# Design review: a nanobody against NusA

The target is transcription elongation factor NusA from Candidatus Marsarchaeota group 2.

Target sequence: MITMKAPICNFCLTSTILCSSDQAKLDSGRISQLEIDISRALFKLEKSHKAIASSKILGARSVDGIIVIFIESQIPISLGEVLSINKDASSVISKDVKIIEKNAPLNKIIQELLLPAKVVGVSNVWLPDGSSFIKVKLNGSPNKNDVKTYVHKLNGVVKDVLGLEIFLED

Starting nanobody, numbered sequentially along the chain: EVQLVESGGGLVQPGGSLTLSCAASGFTFVIASMAWYRQAPGKKRELVAYIGLYGGTKYMKSVKGRFTISRDNAKNSVYLQMNSLRAEDTAVYYCAARRLGADYYYWGQGTLVTVSS

A model of the two together, with the target as the first chain:
């Protein structure tokens, strides 16, 4: 049976306490309490979501009340299943949760990052100095400032973890 | 400007049902979390039900199994289906929203639900 790969052992996944080895990881900062919490939550969902069973948890970040979980998946996860996992994980954690397939193609990662907003265009923009950024077009937003704020907050995490920078197309 | 307009409150007998609605405008609804709170006379306002960006839900213990929160992103609306109502459910019910990037919640004016035999 394939099972999820987490930064803590199976005993710690099913318990309210940590073994000495995983406690040492927490104390040294090699893992965070957030990573422990999301590992336990995703483990509870493994039976109802086979995509979780074939995934490795790479880390997590909290962005303005949203928990962003980075995974590496053996098999690409459909956007519909990503939404379903996000829904169920958010119920378990009682906070909004999104998963990001770090090993997915760029366009897929952008779509996952911006869910539930719909991406209708992604383009790479090259500047004369050789640098580049990603320009993204969204479908149907009545308030550009809300969407700009959302993208700005995400860019802090996206740049740090994925080396990407995203801008909204006007 | 942000507006949250509740409707559907009223007088109902114990064991009855009501559906509360909240129509939202003035912000990008699809990237906001939504909730219902209630306040009975002499009590603190308390969270009744929460629904996140992706449809994940949370309920206070006393309403779980009886109340259902839902959202319709196409209609910019959130709903609270209240079944098996009890006298202790009597309160003013408030729609609340927290849009991403904001430090505080927006509140509706409230709708009164009275459960009385």
């Amino acid at each position: 049976m394939i099972t999820m790969k987490a930064p803590i052992c199976n005993f710690c996944l099913t318990s309210t306490i940590l073994c000495s080895s995983d406690q040492a990881k927490l104390d040294s900062g090699r893992i965070s309490q957030l990573e422990i919490d999301i590992s336990r939550a995703l483990f509870k969902l493994e039976k109802s979501h086979k995509a979780i069973a074939s995934s490795k948890i790479l880390g997590a970040r909290s962005v303005d009340g949203i928990i962003v979980i980075f995974i590496e998946s053996q098999i690409p996860i459909s956007l519909g299943e990503v939404l379903s996992i996000n829904k169920d994980a958010s119920s378990v954690i009682s906070k909004d949760v999104k998963i990001i397939e770090k090993n997915a193609p760029l366009n897929k990662i952008i779509q996952e990052l911006l869910l539930p907003a719909k991406v209708v265009g992604v383009s790479n923009v090259w500047l004369p100095d050789g640098s580049s950024f990603i320009k993204v077009k969204l479908n149907g937003s009545p308030n550009k400032n809300d969407v700009k704020t959302y993208v700005h907050k995400l860019n802090g995490v996206v740049k740090d973890v994925l080396g990407l920078e995203i801008f909204l197309e006007d | 400007e942000v507006q949250l307009v509740e409707s559907g409150g009223g007088l109902v007998q114990p064991g009855g049902s009501l559906t509360l609605s909240c129509a939202a405008s003035g912000f990008t609804f699809v990237i906001a979390s939504m909730a219902w709170y209630r306040q009975a006379p002499g009590k603190k306002r308390e969270l009744v039900a929460y629904i996140g960006l992706y449809g994940g839900t949370k309920y206070m213990k006393s309403v779980k199994g009886r109340f259902t929160i839902s959202r319709d992103n196409a209609k910019n609306s959130v709903y609270l289906q209240m079944n098996s109502l009890r006298a202790e459910d009597t309160a003013v019910y408030y729609c609340a929203a927290r849009r991403l990037g904001a430090d505080y919640y927006y509140w509706g004016q409230g709708t009164l639900v009275t459960v009385s035999s």

All structures and effects on binding here come from structure prediction, so they are plausible estimates and not measurements.

## L to Y at position 53

Changing L to Y at position 53, in CDR2, is predicted to be severely damaging relative to the starting design, the first template. The binder's L53 rests against target I66, D96 and P116, and its backbone hydrogen bonds to D96. With tyrosine, no reliable binding arrangement emerges, perhaps because the ring is too bulky for this spot.

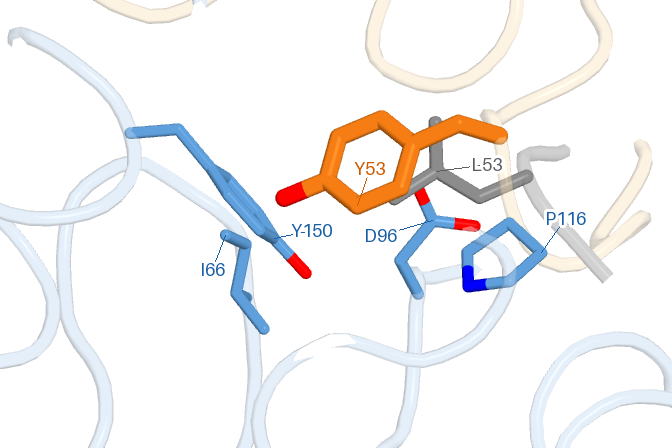
L to Y at position 53, with the old side chain in gray, the new one in orange and target I66, D96, P116 and Y150 in blue. Here and below, any dashes link polar atoms that lie close in one sampled model; only those that persist from model to model count as bonds in the text.

## Y to P at position 54

The neighboring CDR2 mutation, Y to P at position 54, gives a large predicted loss. Y54 lies against target N86, K87, D96, V97, K98, L115 and P116, hydrogen bonding to K98 and the L115 backbone. The variant cannot be placed with confidence. Proline probably lacks the reach for these contacts and may also distort the loop.

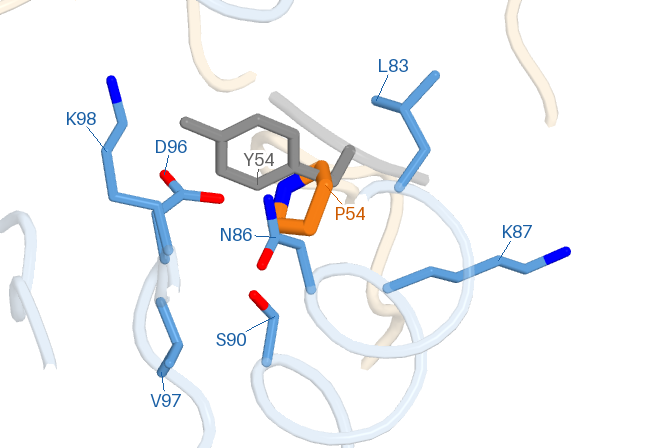
Y to P at position 54, laid onto the template's pose, with target N86, K87, D96, V97 and K98.

## R to S at position 99

In CDR3, R to S at position 99 is predicted to be advantageous. R99 forms a salt bridge with D146 on a target helix, whereas serine only grazes that residue. Binder T28 also loses contact with target P142, and binder L53 with target I66. These lost contacts do not explain the gain, though the long arginine may cost more to accommodate than its salt bridge returns. This variant becomes the template.

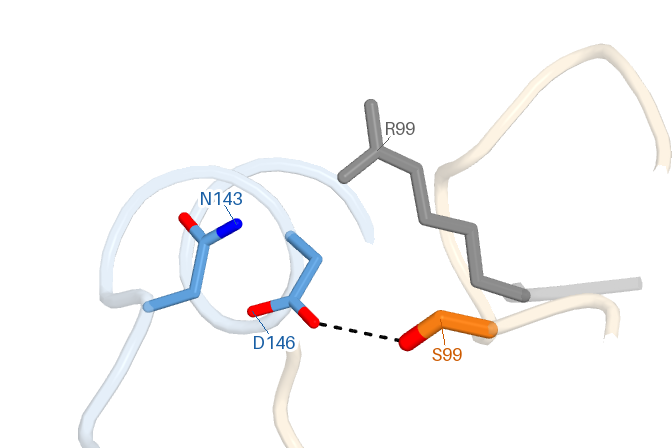
R to S at position 99, beside target N143 and D146.

## L to Y at position 53, with S99 in place

On the new template, L to Y at position 53 is again a large predicted loss. Leucine here touches target D96 and P116, while the tyrosine variant has no dependable pose. The CDR3 mutation does not appear to make room for the ring.

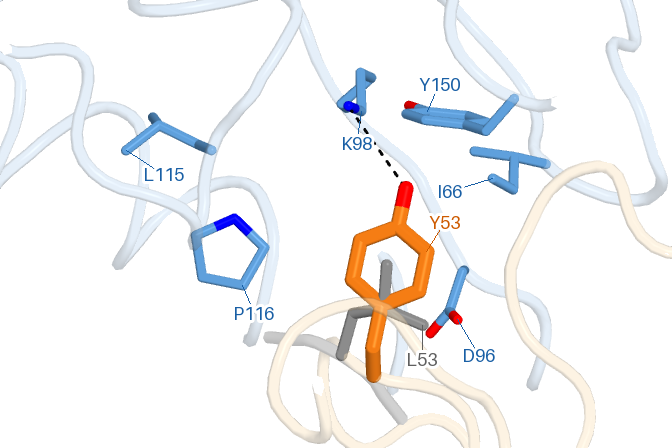
L to Y at position 53, among target I66, D96, L115 and P116.

## Y to G at position 54

Y to G at position 54 is predicted to be strongly damaging. Glycine removes a side chain that spans from the target helix bearing L83, N86 and K87 to the loop bearing L115 and P116. No convincing complex remains, which suggests that filling this space helps anchor the nanobody.

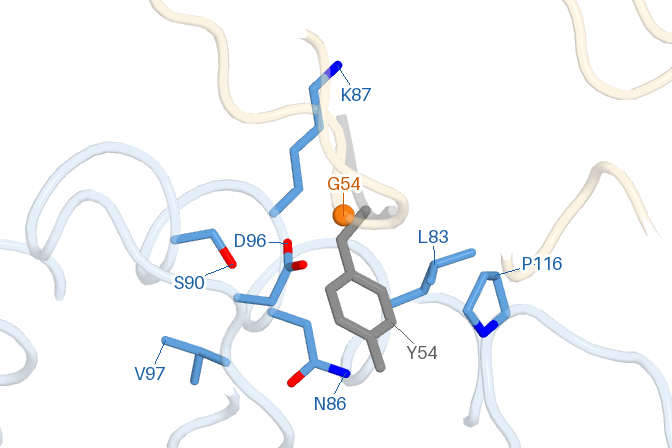
Y to G at position 54, with target L83, N86, K87, D96 and P116.

## L to F at position 53

A large predicted loss follows from L to F at position 53. Phenylalanine keeps leucine's contacts with target D96 and P116, including the backbone hydrogen bond, and adds target I66. However, binder Y54 loses touch with target K87. The ring may disturb its neighbor, although so small a change hardly accounts for the size of the loss.

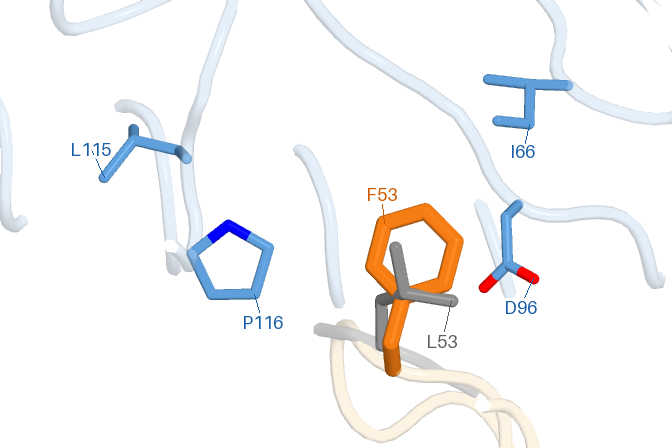
L to F at position 53, against target I66, D96, L115 and P116.

## G to F at position 101

Mutating G to F at position 101, in CDR3, is predicted to be highly damaging. The glycine backbone hydrogen bonds to D64 in a target loop, and the variant finds no trustworthy pose. That close approach may depend on glycine's small size or its backbone freedom.

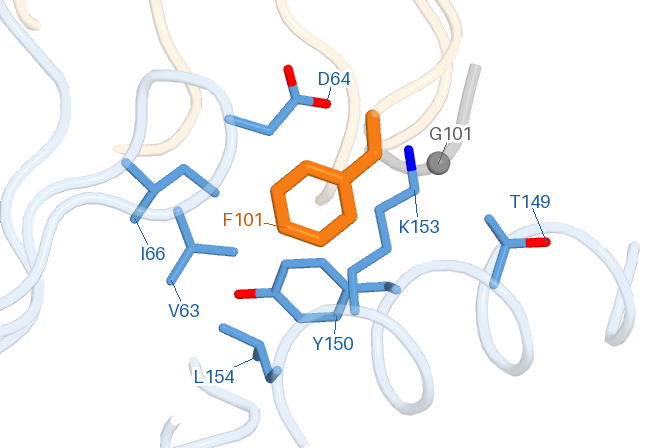
G to F at position 101, near target V63, D64, I66, Y150 and K153.

## Y to P at position 54, with S99 in place

Y to P at position 54 brings a large predicted loss on this template too. Tyrosine's broad contacts and its hydrogen bonds to target K98 and L115 give way to an uncertain placement. As with glycine, the likely problem is an unfilled site.

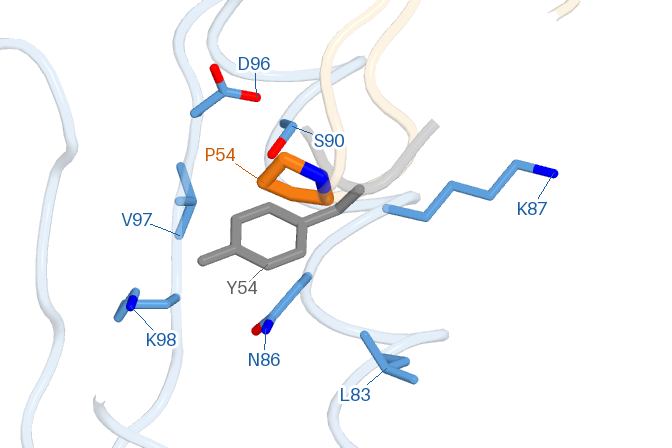
Y to P at position 54, superimposed on the template's pose, with target L83, N86, D96 and K98.

## L to R at position 53

The variant with L to R at position 53 shows a predicted loss, milder than those of the aromatic replacements. Arginine retains leucine's contacts, reaches target I66 and forms a salt bridge with target D96. Meanwhile, binder Y54 loses target L83, K87 and its hydrogen bond to the L115 backbone. The new charge pair seems not to compensate for unsettling Y54.

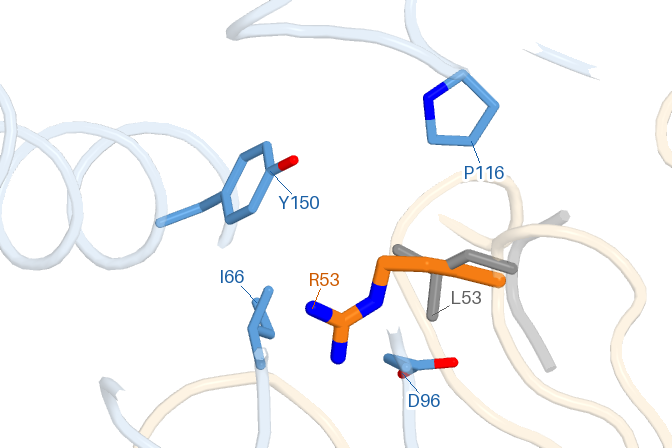
L to R at position 53, with target I66, D96, P116 and Y150.

## S to G at position 99

S to G at position 99 is predicted to be damaging. Serine only brushes target D146, and glycine makes no consistent target contact, so the interface offers little explanation. Glycine may leave CDR3 too flexible. The template keeps S99.

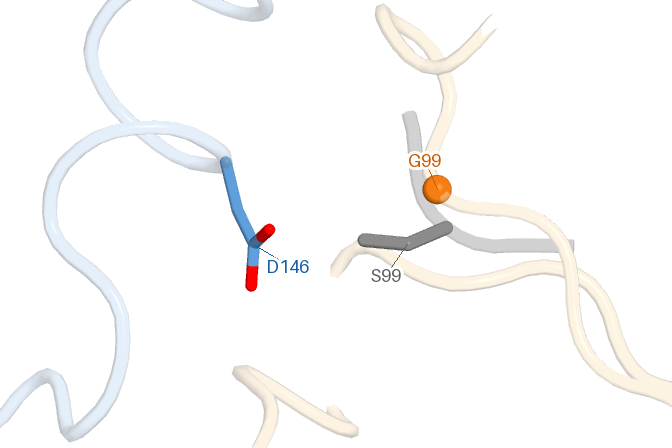
S to G at position 99, beside target D146.

## V to S at position 30

In CDR1, V to S at position 30 yields a predicted gain. Valine sits against target P116, which serine only skims. Elsewhere, binder T28, I31 and L53 pick up contacts with target P142, A117 and I66, respectively, while T28 gives up target V147 and its hydrogen bonds to D146. The smaller, polar residue may let CDR1 settle differently. S30 joins S99 in the template.

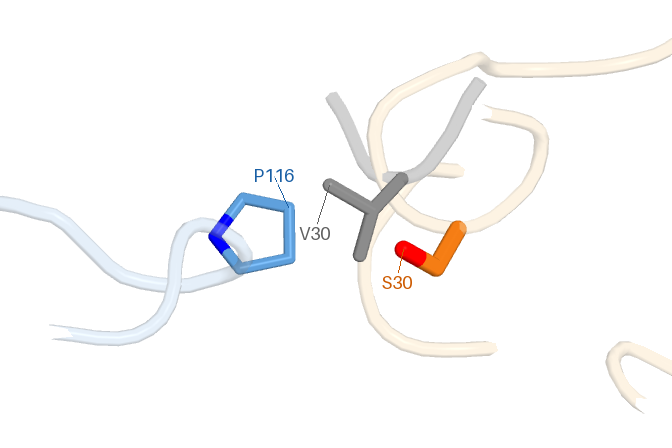
V to S at position 30, next to target P116.

## Y to L at position 54

Y to L at position 54 is predicted to be severely damaging. In the current template, Y54 contacts target N86, D96, V97, K98, L115 and P116 and hydrogen bonds to the L115 backbone. Leucine gives no well-defined complex, so hydrophobicity alone appears insufficient. Its short, branched shape may fit poorly.

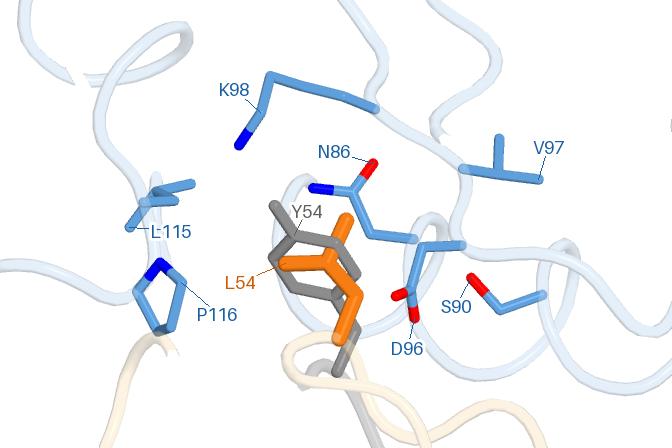
Y to L at position 54, among target N86, D96, K98, L115 and P116.

## L to Q at position 53

With L to Q at position 53, the predicted loss is large. Leucine lies against target I66, D96 and P116, whereas the variant's placement is unresolved. A polar amide is probably a poor partner for the nonpolar I66 and P116, suggesting that bulk is not the only constraint here.

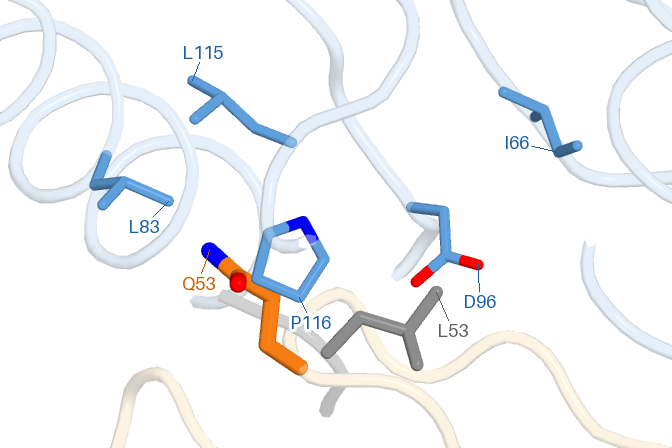
L to Q at position 53, with target I66, D96, L115 and P116.

## Y to M at position 54

Y to M at position 54 is predicted to be tolerated, with essentially no change. Methionine keeps target N86, D96 and L115, and a backbone hydrogen bond to D96 appears as the bond to L115 goes. Binder T28 regains its hold on target D146 and V147, while binder I31, Y50 and K58 lose their links to target A117, D96 and S94, respectively. A flexible, unbranched chain may reach where leucine cannot. The template retains Y54.

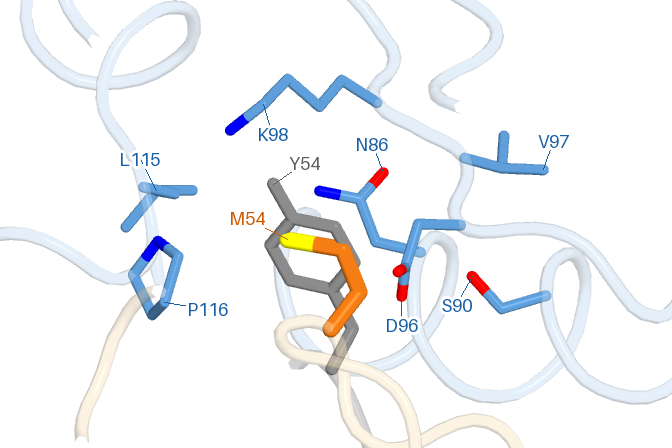
Y to M at position 54, among target N86, D96, K98 and L115.

## L to F at position 53, with S30 and S99 in place

L to F at position 53 remains a large predicted loss. Phenylalanine touches the same target residues as leucine: I66, D96 and P116. Binder T28 gains target N143, D146 and V147, but binder I31, Y54 and K58 lose their packing against target A117, D96 and S94, respectively. The ring may fit only at the expense of its surroundings.

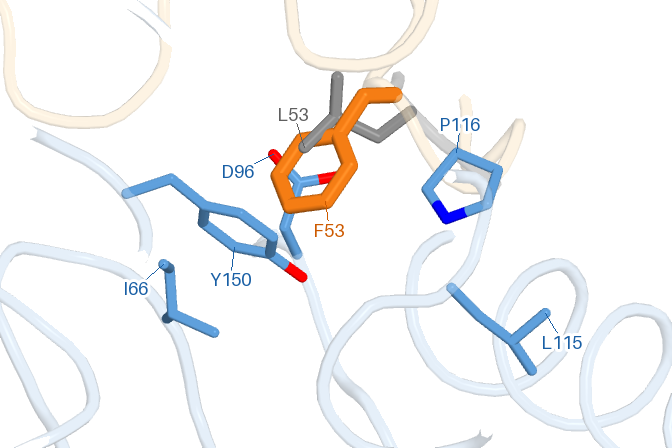
L to F at position 53, beside target I66, D96, P116 and Y150.

## Y to W at position 54

Changing Y to W at position 54 is predicted to be strongly damaging. Tyrosine fits between target N86, D96 and L115, but tryptophan yields no credible pose. Its fused rings are probably too wide, and aromatic character alone does not seem enough.

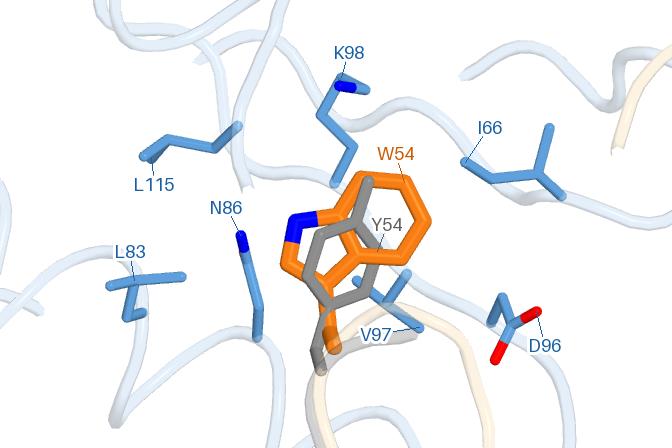
Y to W at position 54, with target L83, N86, D96, K98 and L115.

## G to P at position 56

G to P at position 56, in CDR2, is predicted to be advantageous. Glycine makes only glancing contact with target K87, S90 and S91. Proline nestles against target S90 and the loop residues S94, K95 and D96, and the nanobody shifts its pose. Binder T28 exchanges target P142 for hydrogen bonds to D146, binder I31 moves from target A117 to V147, and binder Y50 loses its hydrogen bond to target D96. Proline plausibly adds contact surface while stiffening CDR2, and the mutation is kept.

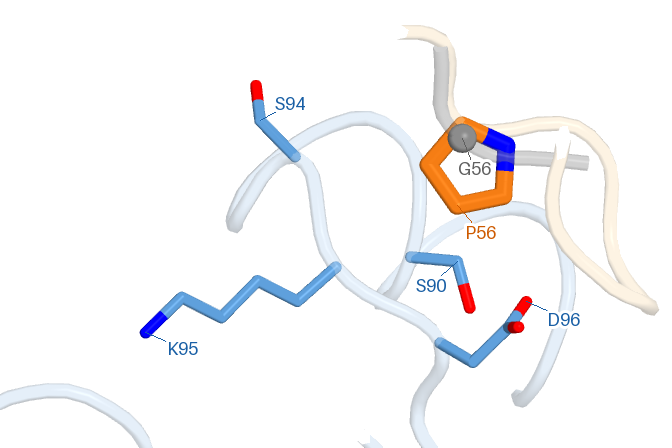
G to P at position 56, with the old binder laid onto the new pose beside target S90, S94, K95 and D96.

## R to S at position 99, V to S at position 30 and G to P at position 56 together

The best design overall carries these three mutations. It represents a large predicted gain over the start, and its modelled interface is moderately confident.

Final sequence: EVQLVESGGGLVQPGGSLTLSCAASGFTFSIASMAWYRQAPGKKRELVAYIGLYGPTKYMKSVKGRFTISRDNAKNSVYLQMNSLRAEDTAVYYCAARSLGADYYYWGQGTLVTVSS

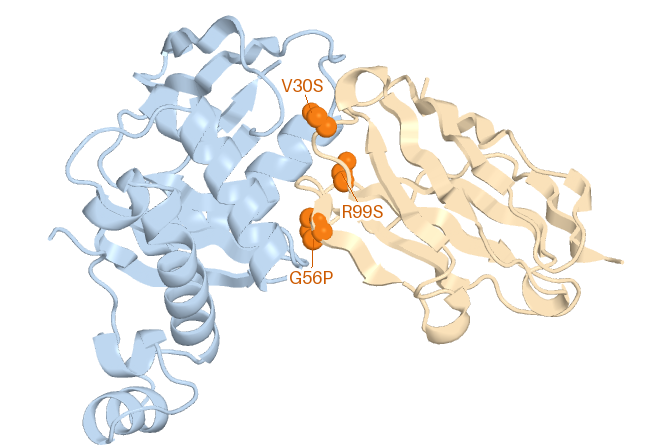
The whole final complex, with the target in pale blue, the binder in pale orange and the side chains that differ from the start as orange spheres.

## What this target wants from a binder

The predictions favor a closely fitted CDR2 around target D96, L115 and P116. Binder position 53 does best with leucine, which is compact and nonpolar. Position 54 appears to need reach without excess width: tyrosine supplies this along with hydrogen bonds, and methionine is tolerated. At position 56, proline is favored over glycine against the target's S94 to D96 loop.

CDR1 and CDR3 cover the target helix that carries D146 and Y150. In the final model, binder T28 hydrogen bonds to target D146, binder I31 and L100 both meet target Y150, and binder R98 forms a salt bridge with target D64. No variant tests these positions, so their roles rest on the model alone. The predictions favor serine at binder positions 30 and 99, and keeping glycine at 101, whose backbone bonds to target D64.

They argue against Y, F, Q or R at position 53, against P, G, L or W at 54, against G at 99 and against F at 101. Extra contacts are an unreliable guide here, since the variant that adds a salt bridge at position 53 is a predicted loss and the one that removes a salt bridge at 99 is a predicted gain. The predictions seem to reward side chains that fit their space and leave their neighbors well seated.